# Side-chain replacements in a minibinder against a Stenotrophomonas lipoprotein

The target is a lipoprotein from Stenotrophomonas, possibly one domain of it.

Target sequence: MTLRSVVTATLLAGLFAGCASSTPRPDPGADAPRHPSIAADASPVPAFTGGGAGWSIEIASTGKGNHDATLTVAGRSNAGTLRYLGQPAGAPSSLTVLHGELGKQPTIVEIKREPCRNAEGVDTSASVQVTVEGQPQRRGCGFLAVY

Starting binder: QRRTISEREADRLGRRALRAFRRGEMTVFEMVNEAGEYKNSNPEAYQRYYSHVEEALRELEARQ

Predicted starting complex, target first:
């Protein structure tokens, strides 16, 4: 059986060629959808005031695990931002680690909830250790606010 | 960069970092930054790495 069929397909319902731009894909950049450090990290340090002989530190939470802090040594103050590192699970909840910069110098602050008797003989609620690049480490006592 | 590592890996990396610190090749501040990369690892992993940071901090205190 020999029959030839010509099929002409003409599409004239030419509607708008969408000029909708491509949007970036919603996929995260190079990272997997799971981010290791996104756990909700309310800082356990709403405020801390403490120090030792010839020095003091004031720390105040600014939200999202960040803190404004001022270290005063011999009447000279250096301020900056410290970030909460998170609490190691299974460790005593007494240890809190903040790090960042004070006066643009790398700084680590470790606060432990524990009885601490300061140089004036006052029992305080926490001990503190401050490590600033280029300075001696400082250990002292202070009051850690709760809530 | 944030990574998930096991407790065994964290201990090994912490020991390596502590040796680098002792050789003057790594500061304790760099060690703390690395610890922050393991923040969402299992709890024992973060704690195990951080124990080596605490040792470095003790060694710094002893030098002063």
């Amino acid at each position: 059986m020999t029959l030839r069929s010509v099929v002409t397909a003409t599409l004239l319902a030419g509607l708008f060629a969408g000029c909708a731009s491509s949007t970036p894909r919603p996929d995260p950049g190079a990272d997997a959808p799971r981010h290791p450090s996104i756990a909700a990290d309310a800082s356990p340090v709403p405020a801390f005031t403490g120090g030792g002989a010839g020095w003091s530190i004031e720390i105040a939470s600014t939200g999202k695990g960040n803190h404004d802090a001022t270290l005063t040594v011999a009447g000279r103050s250096n301020a900056g931002t410290l970030r909460y590192l998170g609490q190691p699970a299974g460790a005593p909840s007494s240890l809190t680690v903040l790090h960042g910069e004070l006066g643009k110098q790398p700084t680590i602050v470790e606060i432990k909830r524990e009885p601490c008797r300061n140089a004036e003989g006052v029992d305080t609620s926490a001990s503190v250790q401050v490590t600033v690049e280029g300075q001696p480490q400082r250990r002292g006592c202070g009051f850690l606010a709760v809530y | 960069q944030r990574r998930t590592i096991s407790e065994r890996e964290a201990d090994r990396l912490g020991r390596r970092a502590l040796r680098a610190f002792r050789r003057g090749e790594m500061t304790v501040f760099e060690m703390v930054n690395e610890a922050g990369e393991y923040k969402n690892s299992n709890p024992e992993a973060y704690q195990r790495y951080y124990s080596h940071v605490e040792e470095a901090l003790r060694e710094l205190e002893a030098r002063q």

All structures and binding outcomes here are predictions from modeled interfaces, not measurements.

## L57K

L57, in the binder's third helix, rests against target T131 and makes a backbone hydrogen bond to Q137. Lysine is predicted to improve binding, and this design becomes the parent sequence.

K57 keeps that bond, forms a salt bridge with target E110, and adds hydrogen bonds to T131 and Q137. A long amine side chain plausibly suits this polar patch. The binder also shifts, bringing its Y50 against target P88 and its E54 away from E110, so the gain need not come from the salt bridge.

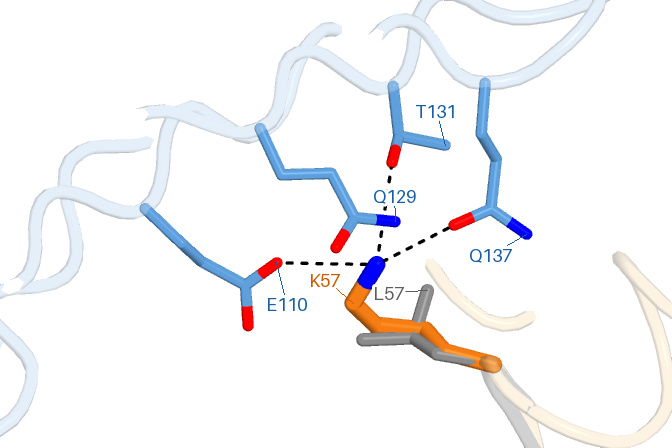
L57K near target E110, T131 and Q137, with the old binder overlaid on the new pose, the old side chain gray, the new one orange and target residues blue. Each close-up shows one of several predicted models, with close polar atoms joined by dashes; a bond that most other predictions lack is treated as absent in the text.

## R16E, V28F and E61K

Binder R16, in the first helix, has no lasting target contact. V28, in the second, touches target I108, and E61, in the third, forms a salt bridge with target R139. The combination ranks far worse than the parent sequence.

No reliable complex emerges. Lysine could repel R139 and phenylalanine could crowd I108, but the effects cannot be separated.

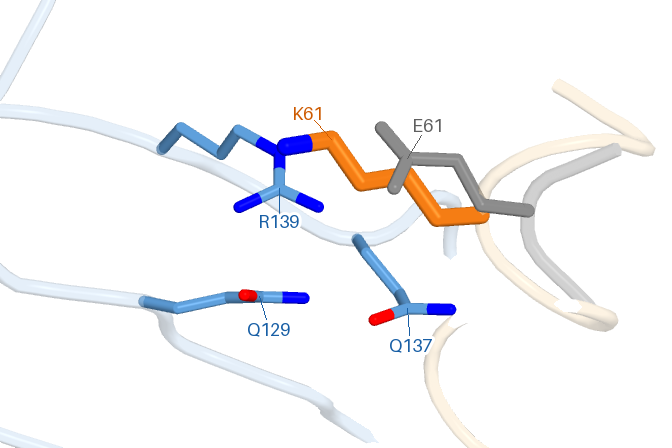
E61K overlaid on the parent pose, beside target Q129, Q137 and R139.

## K39Y

The binder's loop residue K39 lies against target L85 and hydrogen-bonds to the Y84 backbone, close to the like-charged R83. With tyrosine here, predicted binding is greatly reduced.

The binder's placement becomes uncertain. A rigid ring may be unable to reproduce the backbone bond made by a flexible lysine.

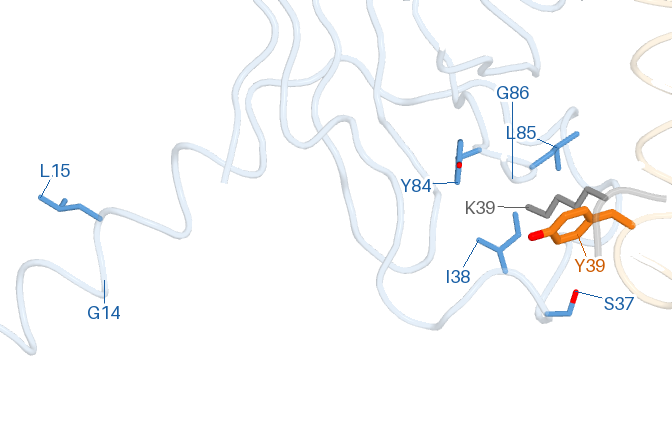
K39Y with target residues including Y84, L85 and G86.

## R3I, R16F and K57R

Binder R3 and R16 make no consistent target contacts, while K57 engages target E110, T131 and Q137. The calculation strongly disfavors this design.

It yields no dependable pose. Arginine keeps the charge but has a broader tip, and the two new hydrophobic residues could affect the binder itself. Any of the three may be responsible.

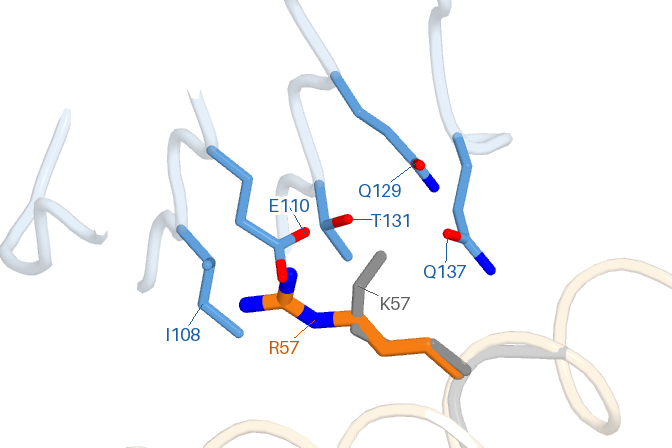
K57R overlaid on the parent pose, near target E110, T131 and Q137.

## A35M

A35, in the binder's second helix, makes no regular contact with the target. Methionine ranks far better, giving a new parent sequence.

M35 reaches V97 on a target strand. Binder Y50 trades its V97 contact for packing against E110, and K57 exchanges one hydrogen bond to Q137 for packing there. The longer, flexible nonpolar side chain probably fills space that alanine leaves empty.

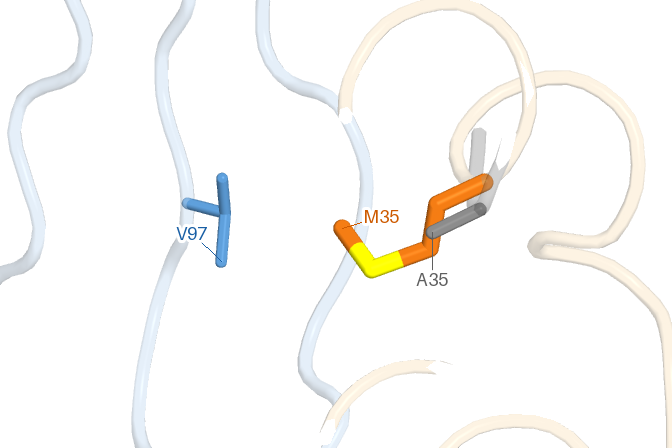
A35M beside target V97.

## K39E

Binder K39 now touches target L85 and G86 and still bonds to the Y84 backbone. Reversing its charge is predicted to weaken binding.

E39 gains a salt bridge with target R83 and stays against L85, but loses the backbone bond and the G86 contact. Binder M35 moves from V97 to L85, and binder E54 approaches the like-charged E110. Since tyrosine also fares poorly, lysine's reach and hydrogen-bond donation may matter more than charge pairing with R83.

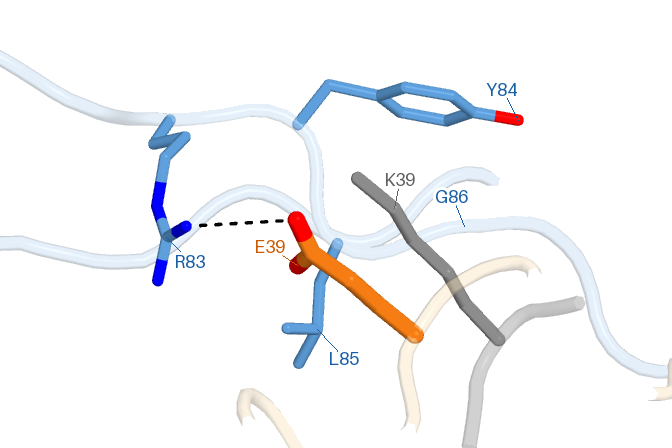
K39E with target R83, Y84, L85 and G86.

## N42D

N42 sits in a binder loop without a persistent target contact. Aspartate ranks far below the parent sequence.

D42 makes no lasting contact either, yet binder K39 loses its packing against target L85, and binder Q47 and Y50 lose theirs against P88. The effect appears indirect, perhaps through how the loop sits in this particular sequence.

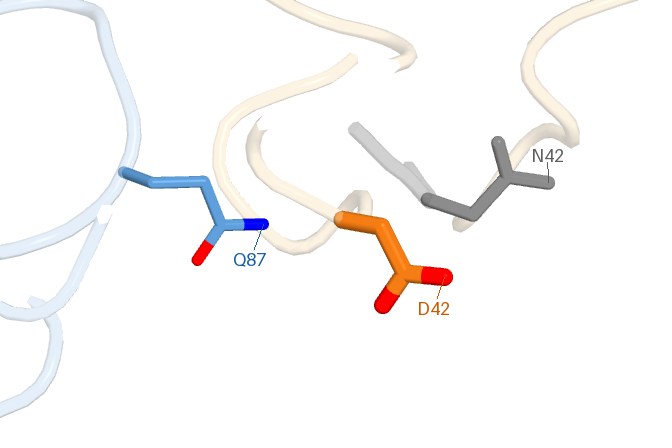
N42D near target Q87.

## N40F

N40, in the same binder loop, also lacks a regular partner on the target. Phenylalanine is predicted to impair binding severely.

The complex can no longer be modeled with confidence. With no contact at this position to lose, the interface offers no explanation.

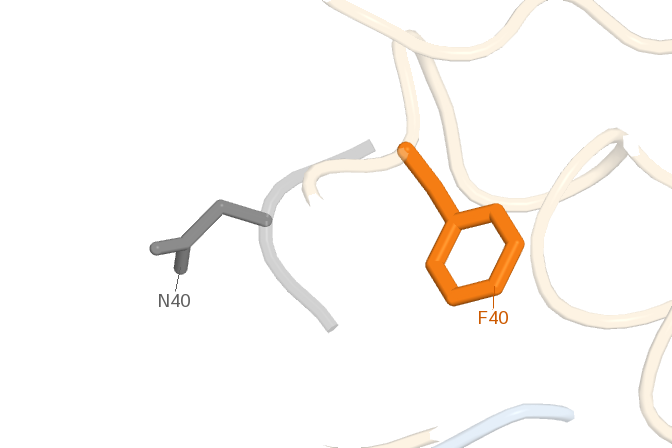
N40F overlaid on the parent pose, with no target residue close enough to draw.

## F29Y, K39E and E61Q

F29, in the binder's second helix, nestles among target H99, P106, T107, I108, T131, V132 and E133. Binder K39 holds the target's Y84–G86 stretch, and E61 pairs with R139. Predicted binding is sharply reduced.

No trustworthy pose remains. K39E is already unfavorable alone, and the other replacements add a hydroxyl at a closely packed site and remove a charge. Their shares of the loss are unresolved.

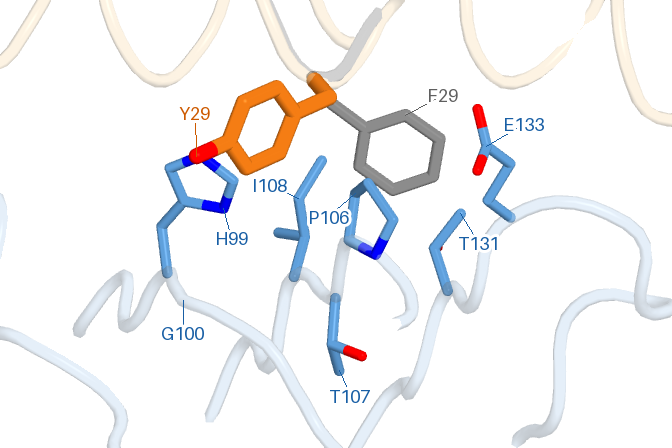
F29Y overlaid on the parent pose, among target residues including H99, P106, I108 and T131.

## E61A

Binder E61 supplies the salt bridge to target R139. Shortening it to alanine ranks far worse.

A61 only grazes target Q137, and the binder shifts. The charge pair probably anchors this end of the third helix, consistent with the poor showing of the designs containing E61K or E61Q.

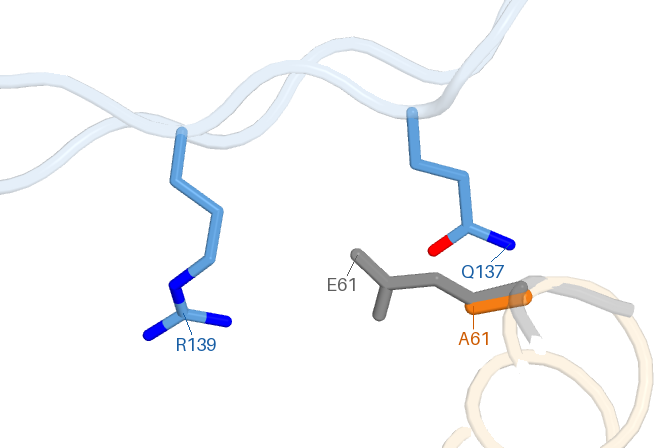
E61A with target Q137 and R139.

## F29Y

Here the only change is a hydroxyl on binder F29, the ring surrounded by target P106, I108, T131 and their neighbors. The design is strongly disfavored by the calculation.

Its binding mode is unresolved. The site may lack room for the hydroxyl, or bury it without a hydrogen-bond partner. This replacement alone could account for the earlier result with K39E and E61Q.

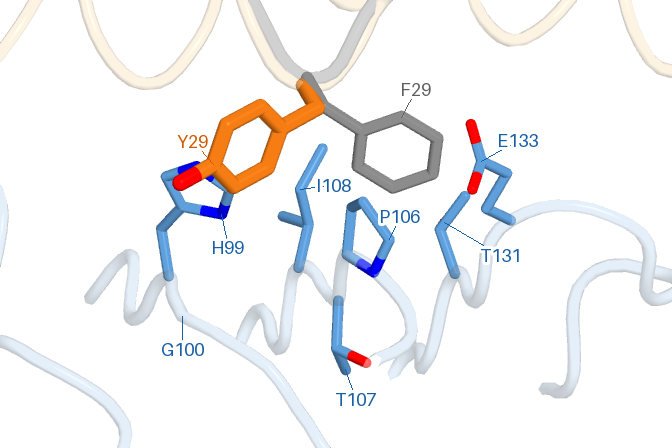
F29Y alone, overlaid on the parent pose near target P106, I108, T131 and E133.

## F29V

Valine puts a small, branched side chain where binder F29 spans the target's P106–I108 and T131–E133 segments. It is predicted to weaken binding greatly.

Again there is no credible pose. Valine is nonpolar but probably too short to bridge the two segments. Together with tyrosine, it suggests a site closely matched to phenylalanine's size and shape.

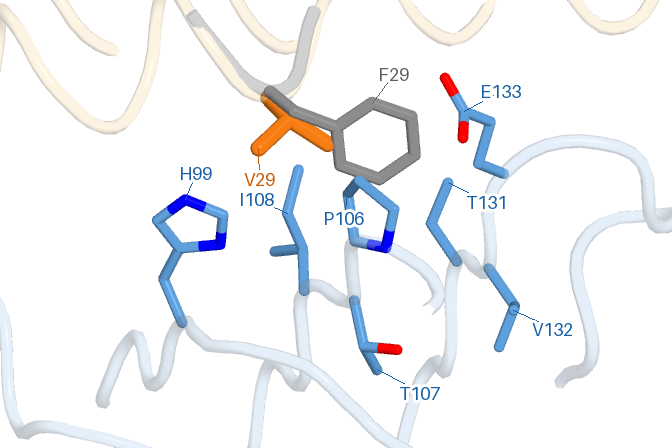
F29V overlaid on the parent pose, among target residues including P106, I108, T131 and V132.

## N40F, N42D and Y46F

Binder N40 and N42 have no stable target contacts. Y46, in the third helix, hydrogen-bonds to the target's L85 backbone and lies along G86, Q87 and P88. Predicted binding is improved, and all three replacements enter the parent sequence.

The binder shifts. F46 and M35 now press against target L85, while K39 gives up its packing there and M35 leaves V97 to Y50. D42 brushes target A89, and F40 still has no regular contact.

N40F and N42D each rank far worse alone, so their effects depend on context. Losing the tyrosine hydroxyl may allow a different seating against the target loop, but Y46F is not tested separately and cannot take the credit.

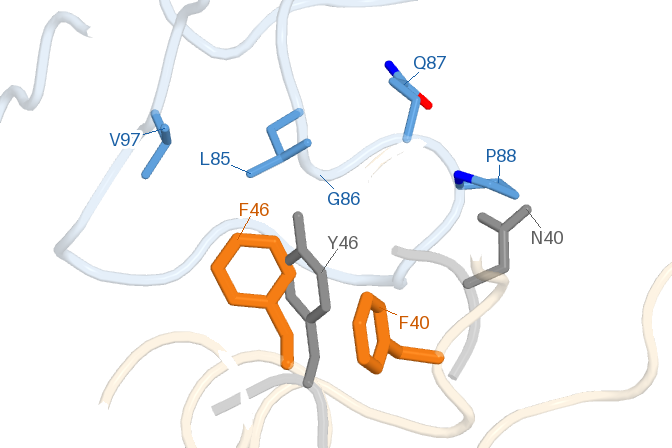
Y46F and N40F with target L85, G86, Q87, P88 and V97.

## Q47E, Y50K and K57R

In the binder's third helix, Q47 skims target L95, Y50 covers L95, V97 and E110 and hydrogen-bonds to E110, and K57 forms a salt bridge with E110. This design ranks far worse.

The binder finds no well-defined position. Losing Y50's broad aromatic surface is a plausible cause, though K57R appears in another poor design and none of these replacements is isolated.

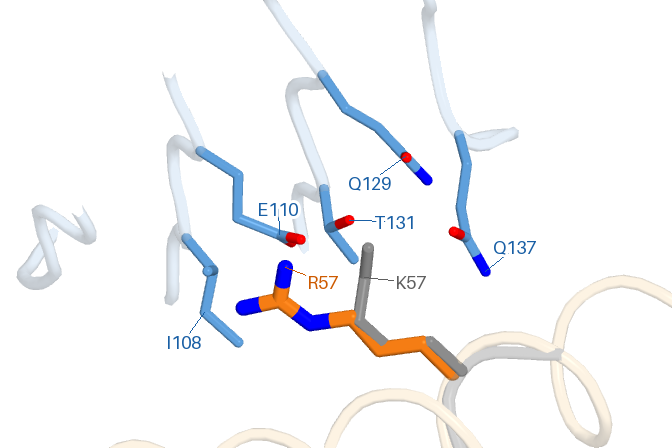
K57R overlaid on the parent pose, with target I108, E110, Q129, T131 and Q137.

## K57I

Binder K57 lies against target E110, pairs with its charge, and makes a backbone hydrogen bond to Q137. With isoleucine, predicted binding is essentially unchanged, and the parent sequence keeps lysine.

I57 retains only the backbone bond. Elsewhere, binder Y50 gains contact with target L85, E61 with Q137, and Q64 with the Q135 backbone. These may compensate, so the salt bridge looks dispensable in this background.

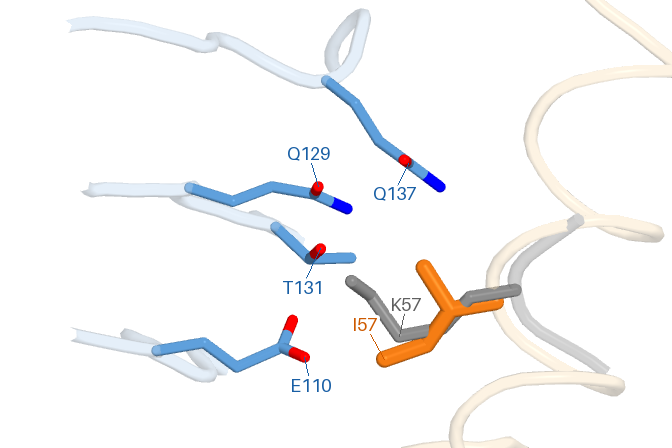
K57I near target E110, T131 and Q137.

## N33V, E54M and K57L

Binder N33 hydrogen-bonds to target H99, while E54 and K57 both sit near target E110, one with like charge and one opposite. The calculation disfavors making all three nonpolar.

The binder adopts a different pose. V33 loses the H99 bond, M54 meets target P88 and V97, and L57 meets I108 and E110. The added packing apparently fails to offset the lost polar interactions, though no single replacement can be blamed.

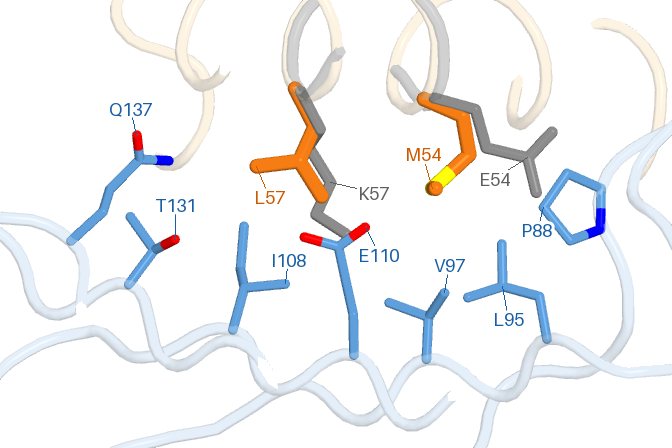
K57L and E54M near target P88, V97, I108 and E110, with the old binder overlaid on the new pose.

## V32A

V32, one helical turn from binder F29, rests against target H99 and I108. Alanine is predicted to impair binding substantially.

A32 touches only I108, and the pose moves. Binder V28 loses I108, and M35 and F46 lose L85, with only a new contact between binder P43 and target G90 in return. Valine's bulk likely helps seat the whole helix.

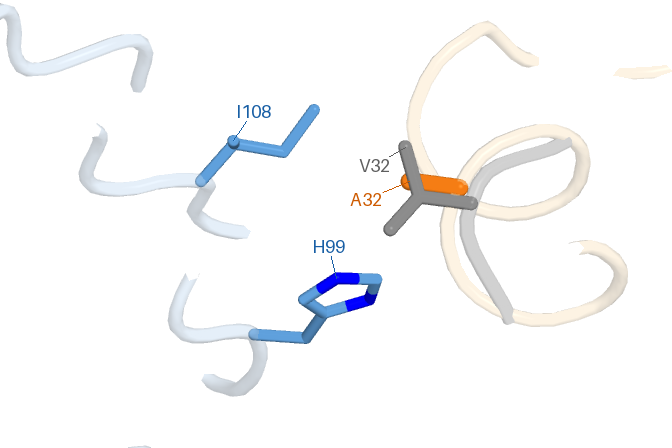
V32A beside target H99 and I108, with the old binder overlaid on the new pose.

## E54Q

Binder E54 lies close to target E110, an apparent repulsion that glutamine would remove at similar size. The design ranks far below the parent sequence.

Q54 makes only slight contact with target L95, and binder F46 loses L85. These changes hardly explain so large a drop. Glutamate might help position binder K57, but that is conjecture.

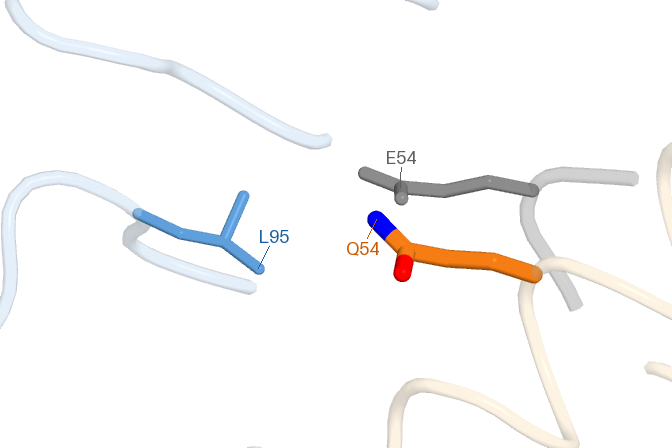
E54Q near target L95.

## What the predictions favor for this target

The best design carries A35M, N40F, N42D, Y46F and L57K. It ranks far better than the starting binder and has a confidently predicted interface.

Final binder: QRRTISEREADRLGRRALRAFRRGEMTVFEMVNEMGEYKFSDPEAFQRYYSHVEEAKRELEARQ

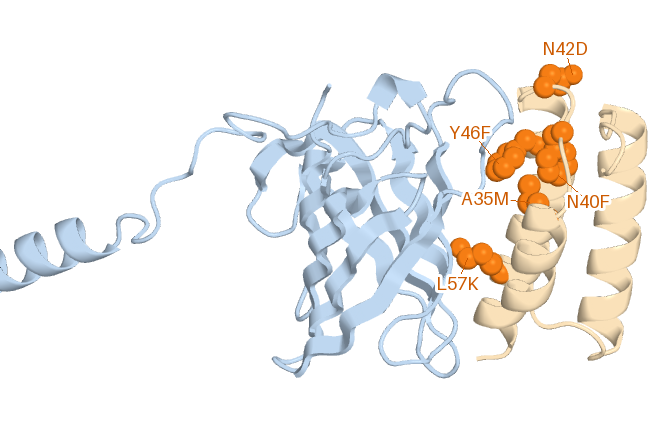
The final complex, with the target pale blue, the binder pale orange and side chains that differ from the start as orange spheres.

The predictions favor a closely fitted nonpolar center on the binder's second helix. Position 29 wants phenylalanine between the target's P106–I108 and T131–E133 segments, and position 32 wants valine's bulk against H99 and I108. Beside them, V28 touches target I108 and N33 bonds to H99, though neither is tested alone. At position 35, methionine is much preferred to alanine and ends up against target L85 alongside binder F46.

On the third helix, the favored design keeps aromatic Y50 over target L95, V97 and E110, and an acid at position 61 for target R139. Position 57 accepts either lysine or isoleucine.

The calculations argue against adding a hydroxyl at binder position 29, shrinking 29, 32 or 61, or replacing K39 with tyrosine or glutamate. They also favor keeping E54 despite its like-charged neighbor on the target. F40 and D42 are supported only together with F46, so those three are best carried as a set.